The starting design is a nanobody (VHH) directed at a STAS/SEC14 domain-containing protein from an unclassified Luteimonas.

Target: MFNVIRVAPDRVDVEIGGRFDREAMAGLIDAFVEAADGIEGGTMLYRVRDVDLPTFGAVAVEFSRLPALLRAVRRFDRIAVIADALWIRSLAELEGLLMPGVEVRGFTPECAGDGQAWLRAR

Starting nanobody: QVQLVESGGGLVQAGGSLRLSCAASGSDFRILDVGWYRQAPGKQREVVATSDRHGILQYADSVKGRFTISRDNDKNTVDLQMNNLKPEDTADYYCRALVITSNGRYNVYWGQGTQVTVSS

Predicted complex (target, then binder):
């Protein structure tokens, strides 16, 4: 399951949770690309909740979607990843190092307020 | 909550025609992208035809010239006219829509599917 909300002209919030298969990933990417349309220099809150995530399924989906996904991600200056699992936060930050112009930081759910403050400070 | 309901499937002889319809219902939503997908027994689901929010249409190579997608944003319907049907078009056909609701939420919905069988 996923939830994508354009909460402001320069802000998108994304939440994923539960069973997350190839179809859910395709849907998330399509929704995110549409929600990011017209944003330049935005911020994103990306929350991961209670996900039973086979990472290989998520990675294997749709190389044809990568160009649009990367273009959409480059519309954001900062992405706060809210996740309980350290490996999710660490992977997100590593991926952020590979994308010039985008800062990615991980936060625990208990520190989500710090993540939101970091997005506002840009 | 948006629901997609397909109709129009059935049994048809090769060379024949069918028109599938997908009706979207719900409160305060707008369809952005929409399309038809199909899944034959033992095969992966594949795209058949799509219409983006700007009205740009795309078709799978195997159906070009035979299938036509159309949408009516006033009625929230998406139709697939299928002409010159072949046995290899036999599949379950699904409607998929990317929508935005009035609260700014983006979601993808699927219909329940409608069976098309093309006999030789």

Residues are numbered sequentially along each chain, not by an antibody scheme. The nanobody's CDR3 runs beside a target strand, making backbone hydrogen bonds with target V4 and R6. Other binder side chains face a neighboring helix and the acidic target residues D30, E34 and D37.

All structures and binding outcomes here are computed, not measured. Each mutant is compared with its parent, the leading design at that point, and all substitutions are in the binder.

## Mutant 1

L32V, R53I and Y106R alter all three CDRs. L32 grazes target E34, and R53 forms salt bridges with target E34 and D37. Y106 hydrogen-bonds through its backbone to target V4 and rests against target V4, A31, E34 and A35.

Predicted binding is sharply reduced, and the model cannot place the binder reliably. Losing the salt bridges and putting a charge among nonpolar side chains could both contribute.

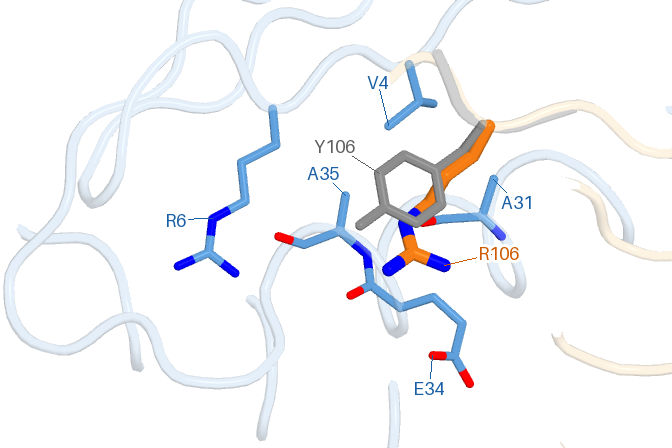
Y106R on the parent's pose near target V4, A31, E34 and A35, with the old side chain gray, the new one orange and target residues blue. Dashes in these pictures mark polar contacts in a single prediction; some don't hold up in repeat predictions, and the text doesn't count them.

## Mutant 2

L98M replaces a leucine lying against target A31 and E34, while Y106T removes the ring between the target's strand and helix. The pair is predicted to be very harmful, leaving the pose uncertain. Threonine is probably too short to span that gap.

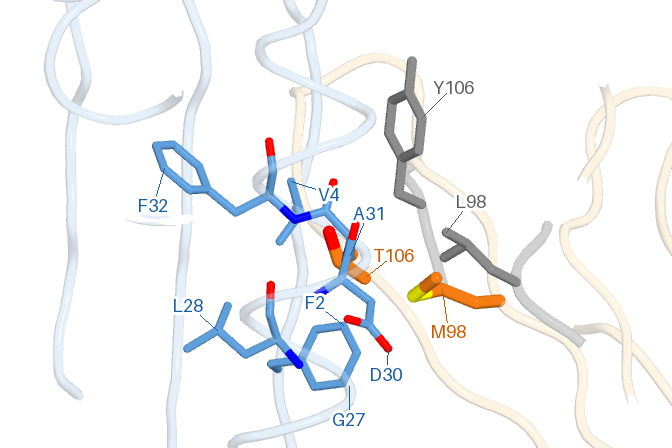
Y106T and L98M on the parent's pose near target F2, V4, D30 and A31.

## Mutant 3

R53S, L98A and Y106E change the salt-bridging arginine and two residues that cover target A31. They are expected to reduce affinity greatly, and no dependable complex emerges. Serine and alanine offer less surface, and glutamate may be repelled by target E34.

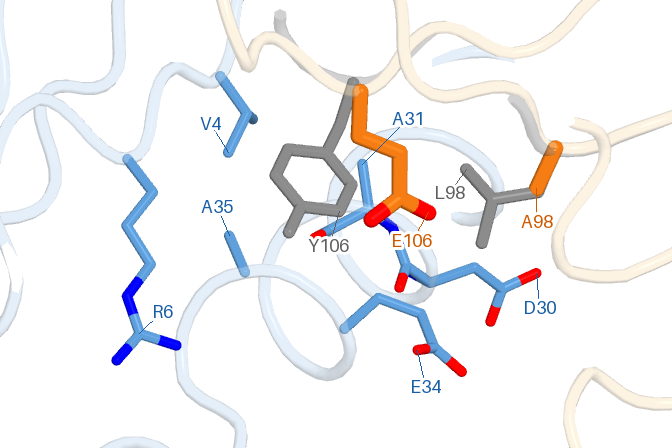
Y106E and L98A on the parent's pose near target V4, A31, E34 and A35.

## Mutant 4

I100V, N103K and G104D all fall in CDR3. I100 has no lasting contact, N103 brushes target I5, and G104 makes a backbone hydrogen bond with target R6.

This combination is predicted to improve binding greatly and becomes the parent. D104 keeps the hydrogen bond and adds side-chain contact with target R6, while V100 and K103 remain peripheral. The extra contact, perhaps aided by opposite charges, is a plausible cause, though it is not tested alone.

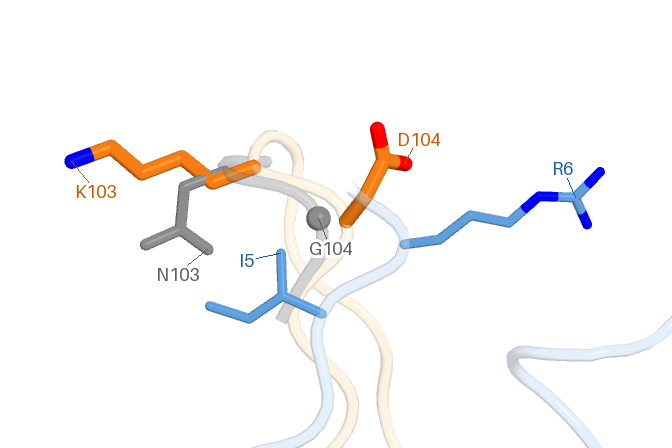
G104D and N103K beside target I5 and R6.

## Mutant 5

D104I, Y106W and V108N replace the residues touching target R6, the strand–helix gap and target G27, respectively. Predicted binding falls steeply, with no trustworthy pose. Tryptophan may be too bulky, but the other two substitutions also change the polarity of contact residues.

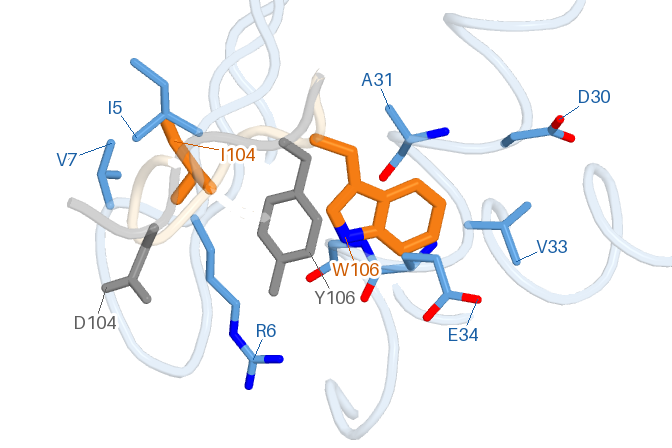
Y106W and D104I on the parent's pose near target R6, A31, E34 and A35.

## Mutant 6

D104G, R105Q and Y106F span the segment beside the target strand, where R105 hydrogen-bonds to target N3 and leans on target I5. The set is predicted to impair binding.

Q105 and F106 retain their predecessors' contacts, but G104 loses the side-chain contact with target R6. This fits a benefit from D104, although the missing tyrosine hydroxyl or arginine charge could also matter.

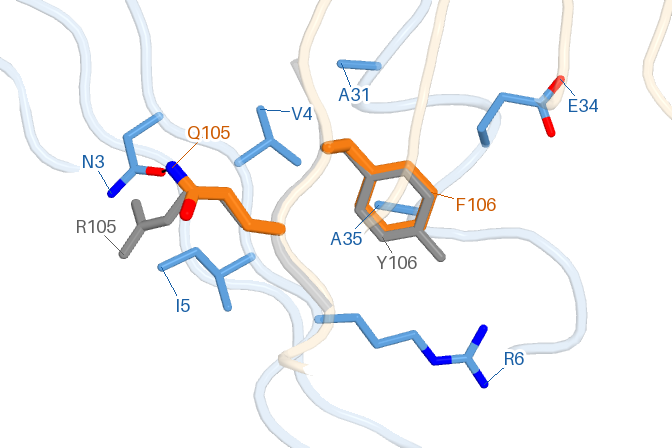
Y106F and R105Q near target N3, V4, I5 and A31.

## Mutant 7

R53N, R96L and R105I remove three arginines. R53 pairs with target E34 and D37, R105 meets target N3 and I5, and R96 bridges to target D30 while lying near the like-charged target R65.

The mutant is expected to reduce affinity severely, and its placement is unresolved. The likely cost is the loss of positive partners for the acidic patch.

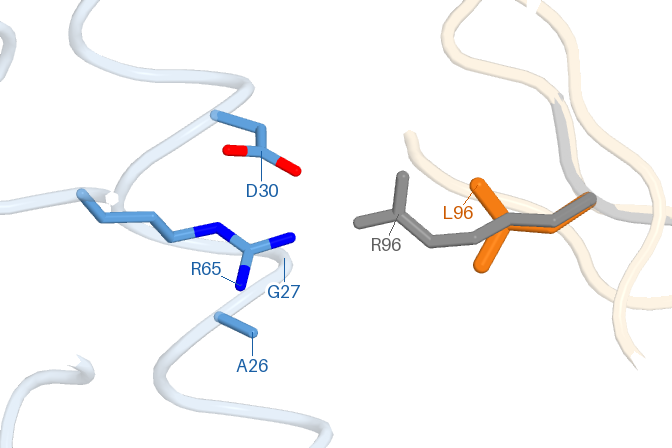
R96L on the parent's pose near target D30 and R65.

## Mutant 8

L32Y enlarges a residue now resting on target E34, and Y106V shrinks the one reaching target V4, A31 and A35. Predicted binding is much reduced, without a convincing pose. Valine is hydrophobic but probably lacks the ring's reach, and Y32 may add crowding.

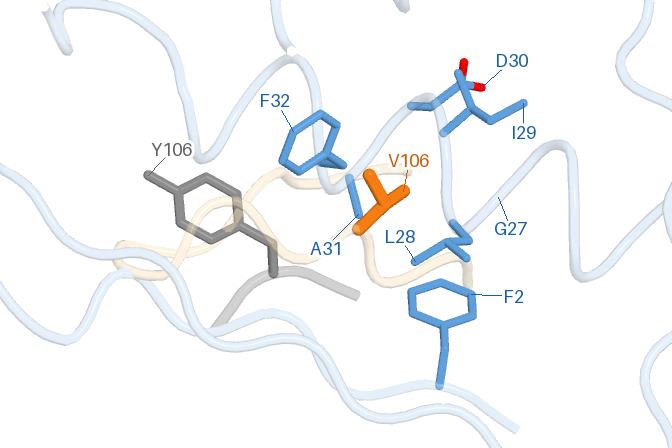
Y106V on the parent's pose near target F2, G27, D30 and A31.

## Mutant 9

D33E lengthens an acid close to target E34, and R105I replaces the side chain touching target N3 and I5. Together they are predicted to be helpful and are carried forward.

I105 keeps contact with target I5 but loses the hydrogen bond. E33 sits near both target D30 and E34, and binder L98 no longer touches target A31. These contacts do not explain the gain, though isoleucine's preference for strands may help.

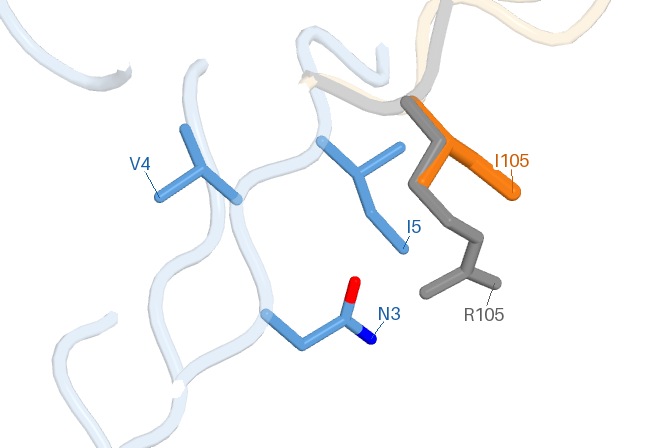
R105I beside target N3, V4 and I5.

## Mutant 10

D28S, E33N and D52N neutralize three acids. E33 lies near target D30 and E34, whereas D28 and D52 make no persistent contact. The changes are expected to enhance affinity, so this mutant becomes the parent.

N33 hydrogen-bonds to target E34, replacing a like-charge encounter. S28 and N52 still lack steady contacts, but shedding negative charge may ease the approach to an acidic surface.

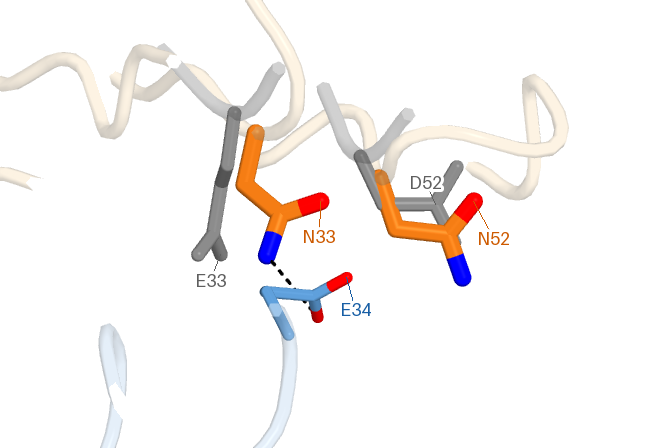
E33N and D52N, shown with target E34.

## Mutant 11

K103S, D104N and I105R revisit residues beside target I5 and R6. Predicted binding is essentially unchanged, and the parent is kept.

S103 only skims target I5, N104 preserves the contacts with target R6, and R105 regains the hydrogen bond to target N3. Position 104 may therefore depend more on shape than charge, unless the substitutions offset one another.

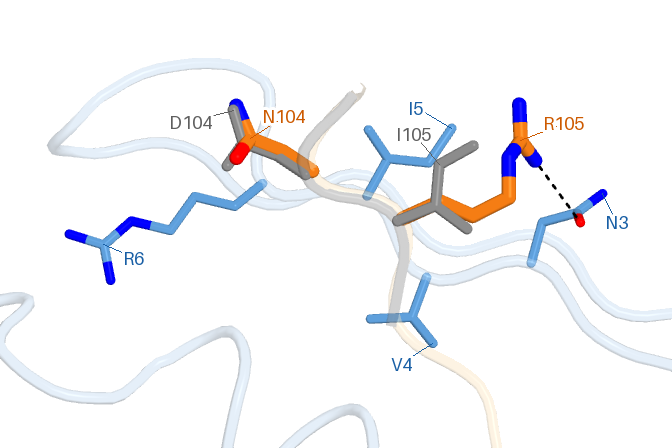
D104N and I105R along target N3, V4, I5 and R6.

## Mutant 12

D104E, I105K and Y106T change the partners of target R6, I5 and V4, respectively. They are predicted to impair binding severely, and the binder finds no well-defined position. As in mutant 2, threonine in place of the ring is a likely contributor.

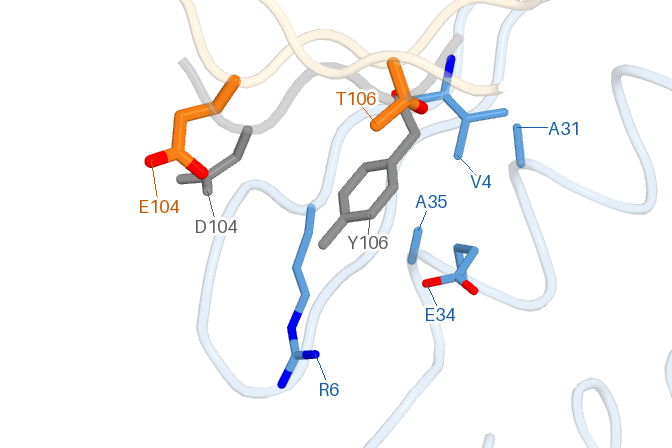
Y106T and D104E near target V4, R6, A31, E34 and A35.

## Mutant 13

L98I alters a residue now against target D30 and E34. It accompanies D104R, beside target R6, and Y106L, in the strand–helix gap. Predicted binding is greatly reduced.

All three keep their contacts, and R104 even adds a hydrogen bond to the backbone of target V7. Contacts alone thus miss the cause, which may be repulsion from target R6 or a poorer fit by leucine.

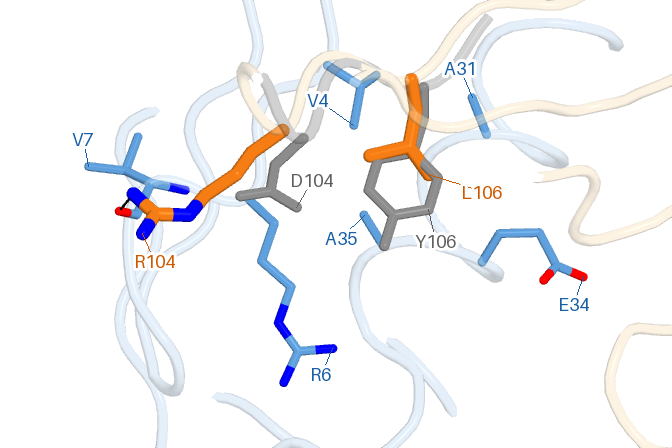
Y106L and D104R near target V4, R6, V7 and A31.

## Mutant 14

R96L removes the salt-bridge partner of target D30, and Y106F takes the hydroxyl off the ring beside target V4. The pair is predicted to be highly harmful, with no reliable pose. Because F106 stays docked in mutant 6, suspicion falls on R96L, although the backgrounds differ.

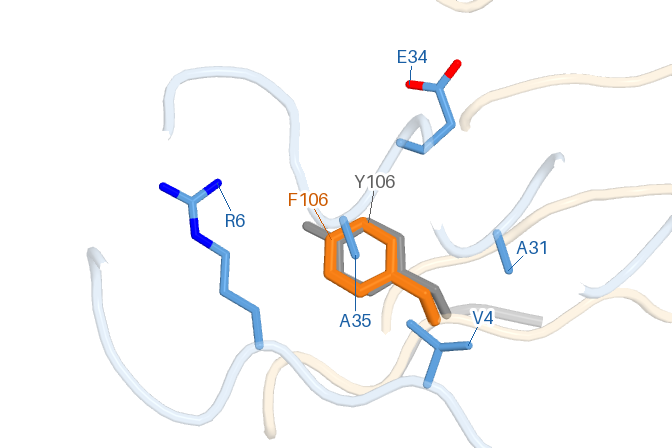
Y106F near target V4, A31, E34 and A35.

## Mutant 15

L32M, N33L and R53L surround target E34. L32 rests on it, N33 hydrogen-bonds to it, and R53 binds its backbone while forming salt bridges with it and target D37.

A large drop in affinity is expected. M32 still touches target E34 and L33 meets target D30, but L53 has no stable contact. Nonpolar side chains apparently serve these carboxylates poorly, even with Y106 intact.

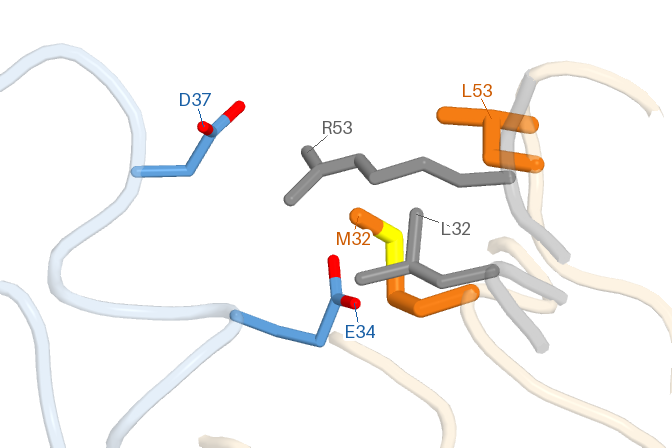
R53L and L32M near target E34 and D37.

## Mutant 16

L32V, Y106D and N107S shorten residues touching target E34, the strand–helix gap and target F2, respectively. Predicted binding suffers badly, and the docking is uncertain. Aspartate probably underfills the gap while bringing negative charge near target E34.

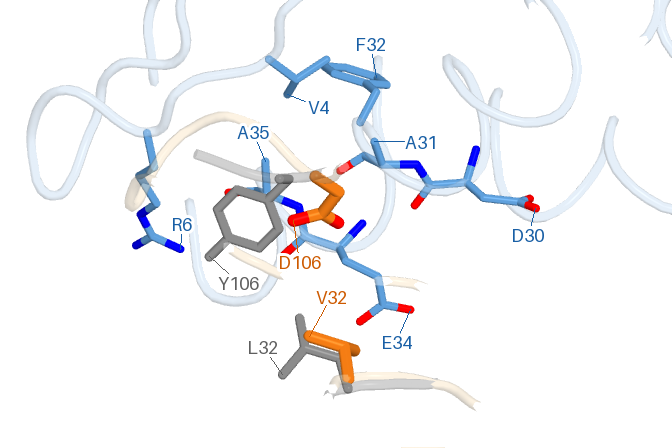
Y106D and L32V on the parent's pose near target V4, A31, E34 and A35.

## Mutant 17

D104L and Y106Q replace both residues whose backbones pair with target R6 and V4. They are predicted to impair binding strongly.

The binder shifts to another site, where L104 grazes target L97 and L98, and Q106 hydrogen-bonds to the target backbone between G96 and V102. The move suggests that the original site has lost its hold, and the new bonds do not compensate.

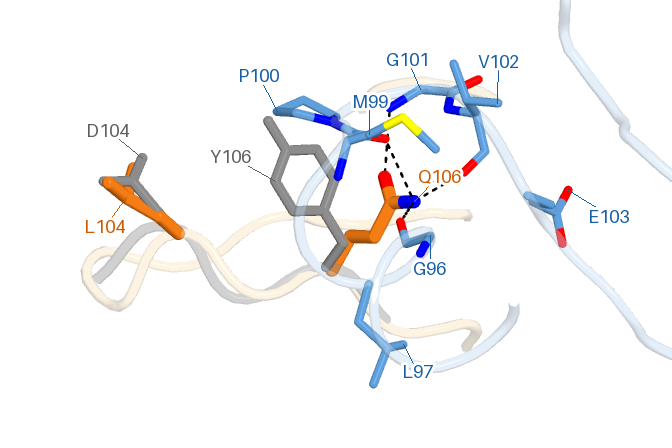
Y106Q and D104L, with parent and mutant superposed, near target G96, L97, M99, P100, G101 and V102.

## Mutant 18

R96Q neutralizes the partner of target D30, and Y106S removes the ring against target V4, A31 and A35. Predicted binding is far weaker, and no pose is well supported. Glutamine cannot form the salt bridge, and serine probably leaves a cavity.

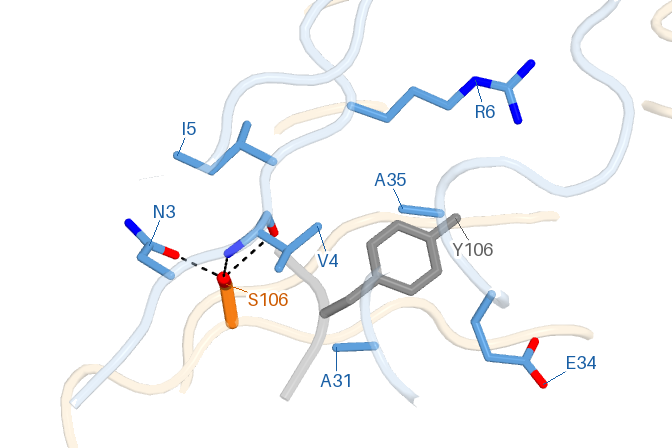
Y106S near target V4, A31, E34 and A35.

## What the predictions favor

The best design is mutant 10, which carries D28S, D33N, D52N, I100V, N103K, G104D and R105I relative to the start. Its predicted binding is much improved, and its interface is modelled with confidence.

Final nanobody: QVQLVESGGGLVQAGGSLRLSCAASGSSFRILNVGWYRQAPGKQREVVATSNRHGILQYADSVKGRFTISRDNDKNTVDLQMNNLKPEDTADYYCRALVVTSKDIYNVYWGQGTQVTVSS

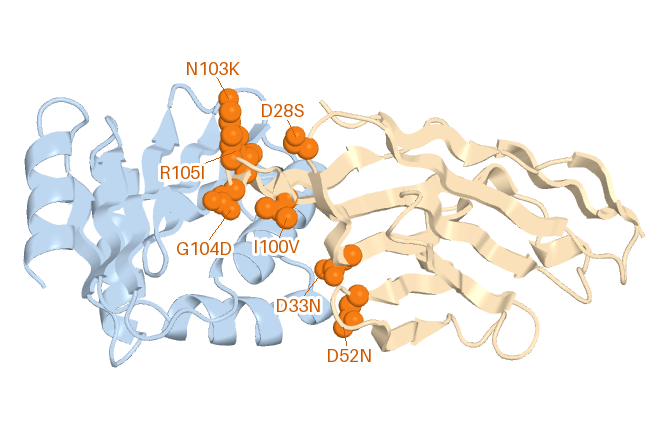
The final complex, with the target pale blue, the binder pale orange and side chains that differ from the start as orange spheres.

The predictions favor a CDR3 that pairs with the target strand through the backbones of positions 104 and 106. Tyrosine is preferred at 106, between strand and helix. Every mutant replacing it fares worse, although none changes it alone. Position 104 suits aspartate or asparagine against target R6, while 105 accepts isoleucine or arginine against target I5.

On the acidic face, the predictions favor R96 opposite target D30, R53 opposite target E34 and D37, and a neutral hydrogen-bonding residue at 33. Binder L32, L98, N107, V108 and W110 complete the interface, with less evidence about alternatives. The changes to avoid are removing the ring at 106, replacing R53 or R96 with uncharged residues, and placing acids near the target's carboxylates.